User: The target is a 2'-5' RNA ligase from Actinoplanes: MEPTHSALIVPVPEAEPAVADLRARLDRAASWGVPAHITVLYPFLPPAQLTPQVLAAIRLIAAGVPRFYLTLDRIGWFDDRVLWLSPSPAEPFRELTNRLAVRFPQTQPYEGEFADVIPHLTVGHDTPGLPEAAAQVQPLLPIRARVTSLRLIAGRREPGDSWHTLTDFPLG

The starting nanobody, numbered sequentially along its chain, is: EVQLVESGGGLVQAGGSLRLSCVASGIISDNYVMAWYRQPPGNERDWVATIYRDETSYADSVKGRFTVSRDNAKNTLYLQMNSLEPEDTATYYCWDRWSNIWGQGTLVTVSS

Predicted complex (target, then binder):
């Protein structure tokens, strides 16, 4: 089956020891095959529109943001329904999102969707067990990571392991 | 919380010009994406223009005729609309990506 959706993410493999088992139970994106990550822009363009010109534009934007270190140093919540880990610094993620959003205006959120304004690594959402997950993760913070690339992934929004990497774009 | 208030709409003849303003009541900066959208009567809301720092982008239908700009000292986003056509008739909204807040809109009517 052809992918229907795409996303730009920063994978955070350093977080996997702390969150992989939790995400497998608590995060729908894990059931779709998406690794532990910080979302930069989702939804991105439909996969049929991912032309060489689009890929070149993403590469240029990514190259304009220096590589950096982050620390996942705090637990956060959206509306008591989404448990996440907060990266510090947040500004490089916001810069990536803003540069991509102005270049790809088709990707603006619909009414009622979250803007991708607060960079975060989701642990789980809309399910029982989130307070227990928070208690389990808390003593494992801080988690240090290095961000070197922006990743384009594509898949379908349904159960199954359909999401996969299309391209990694080096940061500057 | 940011509130956005659009103004500057009105009735104008085809070929004319209008300048829309969007004043933010909270703190904004050039570090946020802002945009103009429009909703023609009986239609969906369409993207018009986006600005982030020194970068802008425009819908094909308005390129060369519309210019988006911002004045951070006044917390104001502008849309300069030139060579207006009847198809530009719509309620125009500003949008702030940071807060995901929309303004209430300002009506622009272009008569033939």
């Amino acid at each position: 089956m052809e992918p229907t959706h795409s996303a730009l993410i920063v994978p955070v493999p350093e977080a996997e020891p702390a969150v992989a088992d939790l995400r497998a139970r608590l995060d729908r994106a894990a059931s779709w095959g998406v690794p532990a990550h910080i979302t930069v822009l989702y939804p991105f363009l439909p996969p049929a529109q991912l032309t060489p010109q689009v890929l070149a534009a993403i590469r240029l934007i990514a190259a304009g943001v220096p590589r950096f270190y982050l620390t996942l140093d705090r637990i956060g919540w959206f509306d008591d329904r989404v448990l996440w880990l907060s990266p510090s610094p947040a500004e490089p993620f916001r810069e990536l999102t803003n540069r991509l959003a102005v270049r790809f205006p088709q990707t603006q959120p619909y009414e009622g969707e979250f803007a991708d304004v607060i960079p975060h690594l989701t642990v789980g959402h809309d399910t029982p067990g989130l307070p227990e997950a928070a208690a389990q993760v808390q003593p494992l913070l801080p988690i240090r990571a290095r961000v070197t690339s922006l990743r384009l992934i594509a898949g379908r929004r349904e159960p199954g392991d359909s999401w996969h990497t299309l391209t990694d774009f080096p940061l500057g | 919380e940011v509130q956005l208030v659009e103004s500057g709409g009105g009735l104008v003849q085809a070929g004319g010009s209008l300048r829309l303003s969007c004043v933010a009541s909270g703190i904004i900066s050039d570090n946020y994406v802002m945009a103009w959208y429009r909703q023609p009567p009986g239609n969906e809301r369409d993207w018009v223009a986006t600005i982030y720092r020194d970068e802008t982008s425009y819908a094909d239908s308005v390129k060369g005729r519309f210019t988006v700009s911002r004045d951070n000292a006044k917390n104001t986003l502008y849309l300069q609309m030139n060579s207006l056509e009847p198809e530009d008739t719509a309620t125009y909204y500003c949008w702030d990506r940071w807060s995901n807040i929309w303004g209430q809109g300002t009506l622009v009517t272009v008569s033939s």

Reply: All structures and binding effects here are computed, and would need experiments to confirm them.

User: Say what Asn31Tyr/Asn100Trp does to the interaction with the target.

Reply: It is predicted to loosen it greatly. In the starting template, the binder's CDR1 Asn31 makes a backbone hydrogen bond with target Asn98, and its CDR3 Asn100 only grazes target Glu113. With both rings added, no reliable pose emerges, and neither swap can be blamed alone.

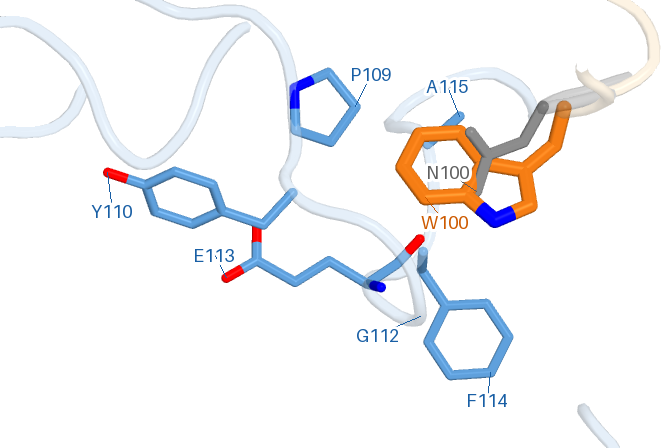
Asn100Trp laid onto the template's pose near target Pro109 and Glu113, with the old side chain gray, the new one orange and target residues blue. The close-ups each come from a single predicted structure, whose polar contacts are dashed; a bond that most other predictions lack is treated as absent in the text.

User: Is binding better after Val33Thr, or not?

Reply: No, it's predicted to be worse. Val33 in CDR1 rests against target Asn98. Threonine trades a methyl for a hydroxyl, which may suit that spot poorly, though the new pose is too uncertain to tell.

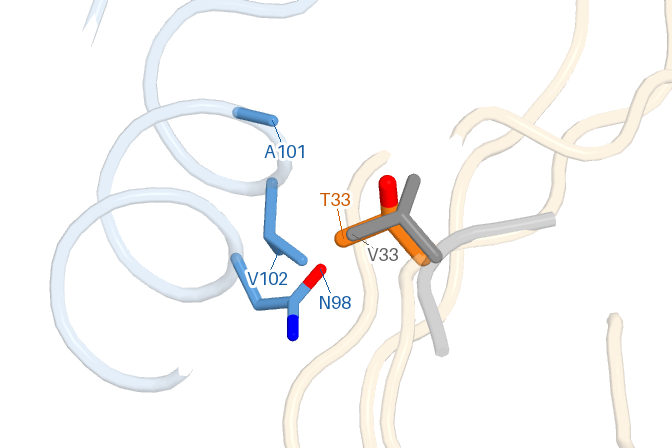
Val33Thr beside target Asn98, Ala101 and Val102.

User: How would you characterise the impact of Asn100Thr on the bound state?

Reply: The modelled bound state is destabilised, with no dependable pose. The binder's Asn100 hardly reaches target Glu113, so its contacts don't explain the loss.

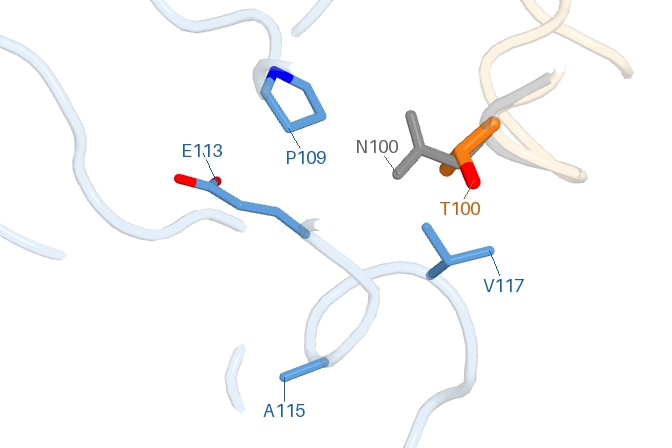
Asn100Thr near target Pro109, Glu113 and Val117.

User: Say whether Glu55Gly hurts or helps binding.

Reply: It hurts badly in the prediction. Glu55 in CDR2 lies against target Val102, and the glycine design finds no convincing placement. Removing the side chain may cost packing and make the loop too flexible.

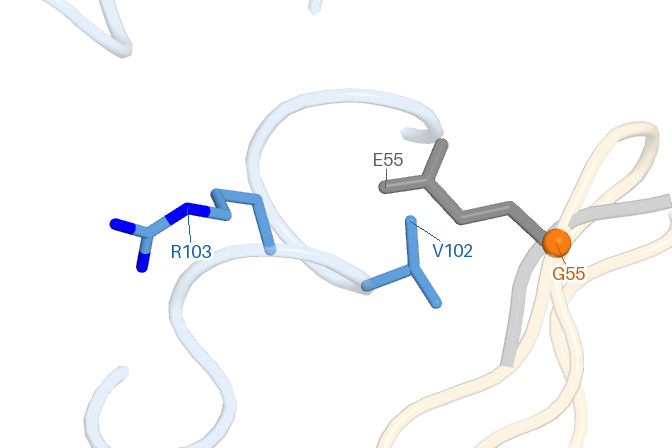
Glu55Gly laid onto the template's pose, with target Val102 and Arg103.

User: What does Val33Ile/Arg97Tyr do to the interaction?

Reply: The predicted interaction loosens sharply. Binder Val33 touches target Asn98, while CDR3 Arg97 lies against target Ala101 and Pro109 and forms a salt bridge with Asp116. Tyrosine cannot supply that charge and isoleucine adds bulk, but with no trustworthy pose, either could be responsible.

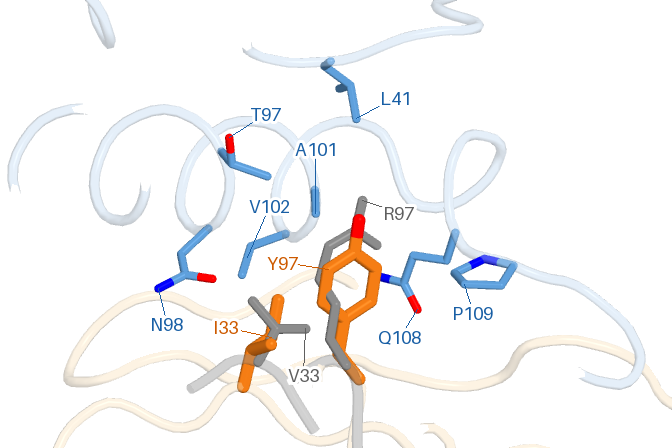
Val33Ile/Arg97Tyr among target Asn98, Ala101 and Pro109.

User: Is binding better after Ile51Val/Tyr52Gln?

Reply: No, it's predicted to be far worse, and the pose is unresolved. In CDR2, Ile51 just brushes target Val102, whereas Tyr52 hydrogen-bonds to target Glu95 and covers Glu95, Asn98, Arg99 and Val102. Losing that broad ring is the likelier cause, although the swaps come together.

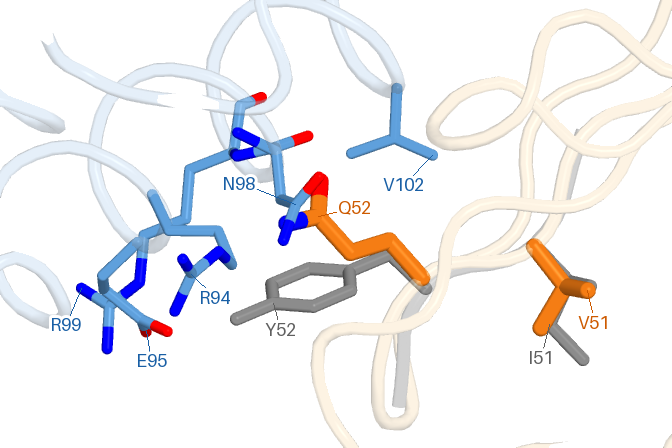
Ile51Val/Tyr52Gln laid onto the template's pose, facing target Glu95, Asn98, Arg99 and Val102.

User: How does Asn31Gln/Asn100Leu affect the bound state?

Reply: It is computed to destabilise it. Without a reliable pose, the fate of binder residue 31's backbone bond to target Asn98 is unknown. Replacing binder Asn100 is costly even alone, so that swap is a suspect, despite its faint contact with target Glu113.

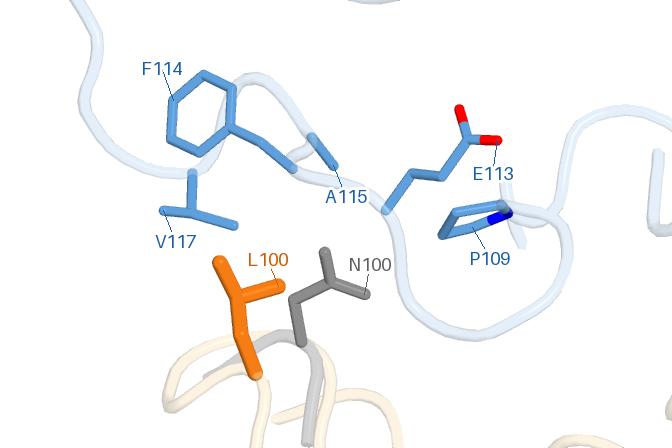
Asn100Leu near target Pro109, Glu113 and Phe114.

User: Does Arg97Leu hurt or help?

Reply: It hurts predicted binding and leaves the placement uncertain. Leucine could plausibly pack against target Ala101 and Pro109 as arginine does, but cannot pair with Asp116. Together with the tyrosine design, this suggests binder position 97 needs a positive charge.

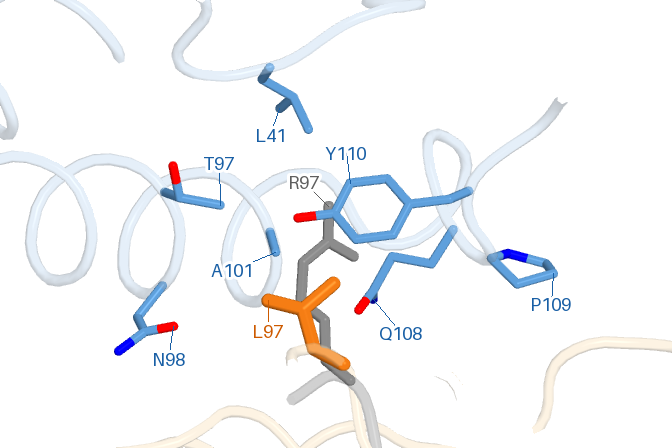
Arg97Leu beside target Ala101, Gln108 and Pro109.

User: Say what Ser57Asn does to the interaction.

Reply: It tightens the predicted interaction greatly. Ser57 in CDR2 hydrogen-bonds to the backbone of target Val102. Asparagine keeps that bond and also packs against the valine, so its extra reach probably gives a closer fit to this helix. This design becomes the template.

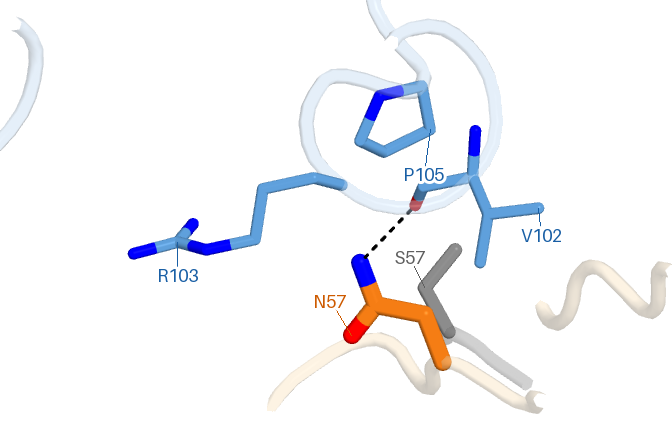
Ser57Asn beside target Val102, Arg103 and Pro105.

User: Is binding better after Asn31Leu, or not?

Reply: Not better; the prediction is about unchanged. Binder Leu31 makes the same backbone hydrogen bond with target Asn98 as asparagine, so the amide side chain seems dispensable. The template keeps Asn31.

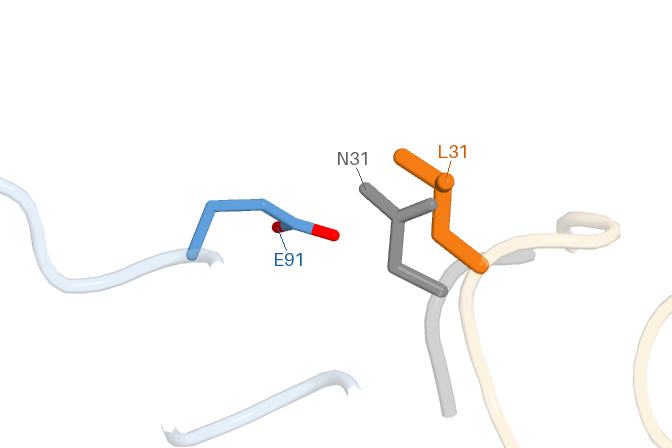
Asn31Leu near target Glu91.

User: How would you characterise the impact of Tyr52Met/Asp54Glu?

Reply: The modelled bound state is strongly destabilised. Binder Met52 still touches target Asn98 and Arg99, but loses tyrosine's hold on Glu95 and Val102. Binder Asp54 has a salt bridge with target Arg99 in the template, while the longer Glu54 makes no lasting contact.

Elsewhere, binder Tyr37 gains a hydrogen bond to target Pro105's backbone, and binder Asn100 replaces Arg97 against target Pro109. Binder Asn57 also stops packing against target Val102. The CDR2 losses probably outweigh the gains, though the swaps can't be separated.

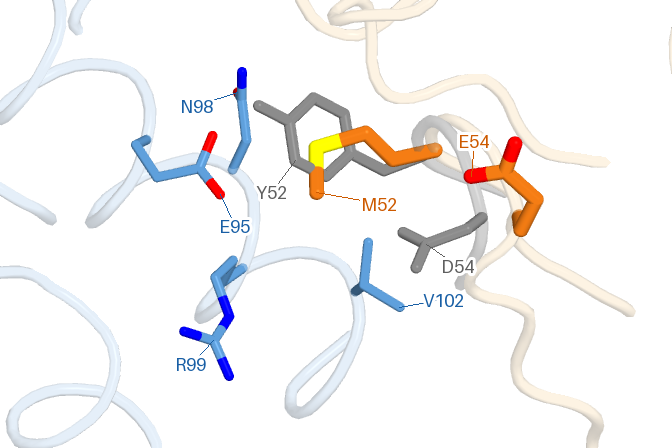
Tyr52Met/Asp54Glu facing target Glu95, Asn98, Arg99 and Val102.

User: Say whether Asn57Arg hurts or helps.

Reply: It hurts, by the prediction. Arginine still leans on target Val102, but drops the hydrogen bond to its backbone and brings positive charge near target Arg103, probably causing repulsion. Binder Arg97 also loses target Pro109 and Asp116. Binder Asn100 picks up Pro109 and a bond to target Glu113's backbone, apparently too little to compensate.

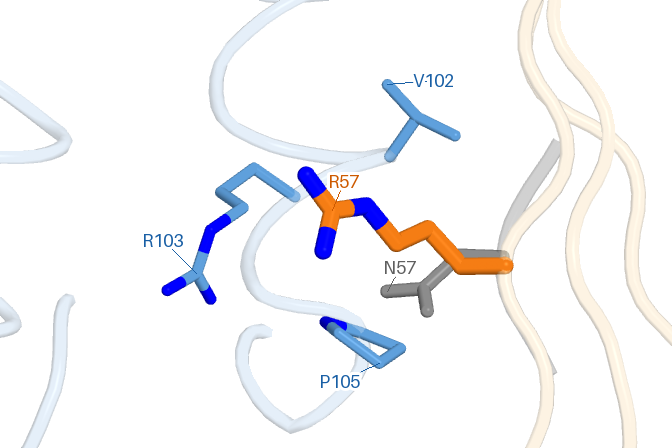
Asn57Arg beside target Val102, Arg103 and Pro105.

User: What does Tyr32Leu do to the interaction?

Reply: Nothing notable; the predicted interaction holds. Neither side chain at this CDR1 position touches the target consistently, and the template keeps Tyr32.

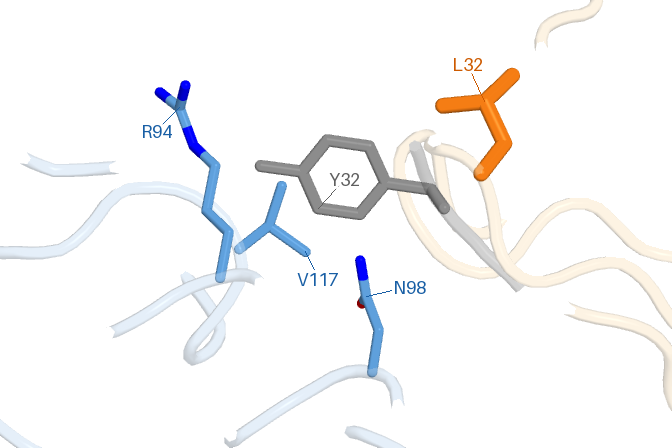
Tyr32Leu with target Arg94, Asn98 and Val117.

User: Is binding better after Glu55Leu?

Reply: Better, yes, as modelled. In this template, binder Glu55 forms a salt bridge with target Arg99 and touches Val102. Leucine gives up both and packs against Arg99, perhaps along its nonpolar stem. Exposed salt bridges often contribute little, and given the glycine result, a substantial side chain seems to matter more here than charge. Leu55 joins the template.

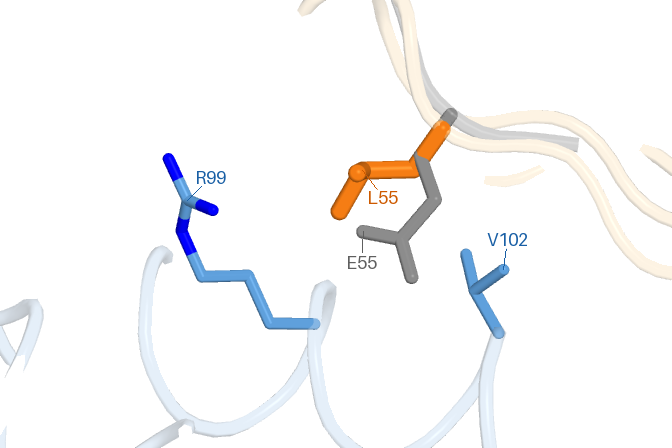
Glu55Leu beside target Arg99 and Val102.

User: How would you characterise the impact of Asn31Gly/Arg97Lys?

Reply: The predicted bound state is stabilised. Binder Gly31 retains the backbone bond with target Asn98. Binder Lys97 keeps arginine's salt bridge with target Asp116 and its contact with Ala101, exchanges Pro109 for Val117, and hydrogen-bonds to Gln108, which loses its bond to binder Tyr37. The slimmer cation may fit better, but glycine could contribute too. Both swaps enter the template.

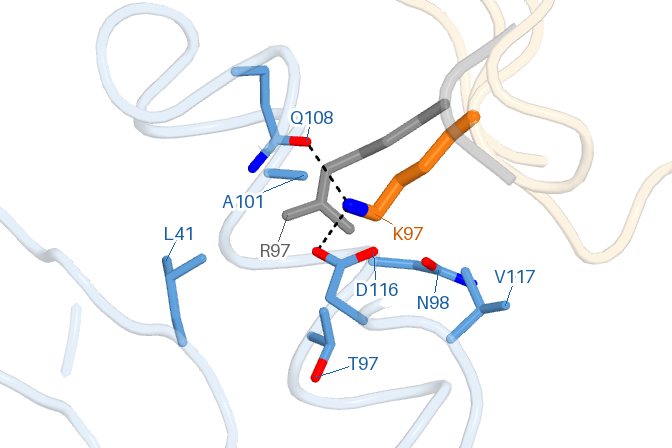
Arg97Lys among target Ala101, Gln108, Asp116 and Val117.

User: Which design is best overall?

Reply: The one carrying Asn31Gly/Glu55Leu/Ser57Asn/Arg97Lys, which is predicted to bind far better than the start, with a confidently modelled interface: EVQLVESGGGLVQAGGSLRLSCVASGIISDGYVMAWYRQPPGNERDWVATIYRDLTNYADSVKGRFTVSRDNAKNTLYLQMNSLEPEDTATYYCWDKWSNIWGQGTLVTVSS

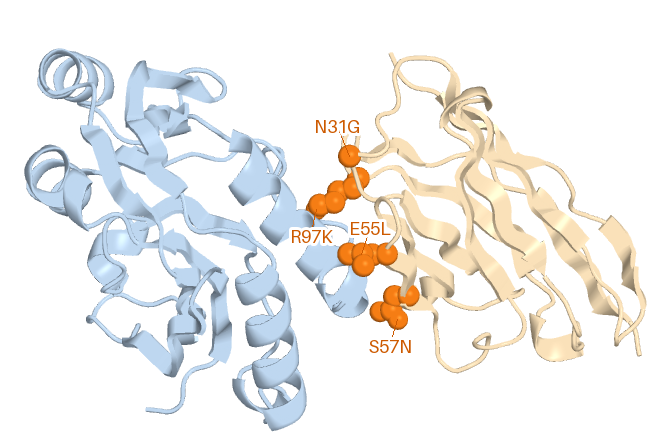
The final complex, with the target pale blue, the binder pale orange and the changed side chains as orange spheres.

User: What does this target want from a binder?

Reply: The predictions favor a CDR2 fitted closely to the target helix bearing Glu95, Asn98, Arg99 and Val102. On the binder, that means aromatic Tyr52 across the helix, Arg53 pairing with target Glu91 and Glu95, nonpolar Leu55 against Arg99, and a compact, neutral Asn57 bonding to Val102's backbone. In CDR3, they favor a positive residue at 97 facing target Asp116.

Binder Val33, Tyr37, Trp47, Thr50, Trp95 and Trp98 supply further packing, though most go untested. Position 31 binds through its backbone, and both it and 32 tolerate leucine.

The predictions argue against glycine at binder position 55, arginine at 57, threonine at 33 and neutral residues at 97. Designs replacing Tyr52 or Asn100 also fare worse, although the Tyr52 evidence comes from paired swaps and Asn100's role remains unexplained.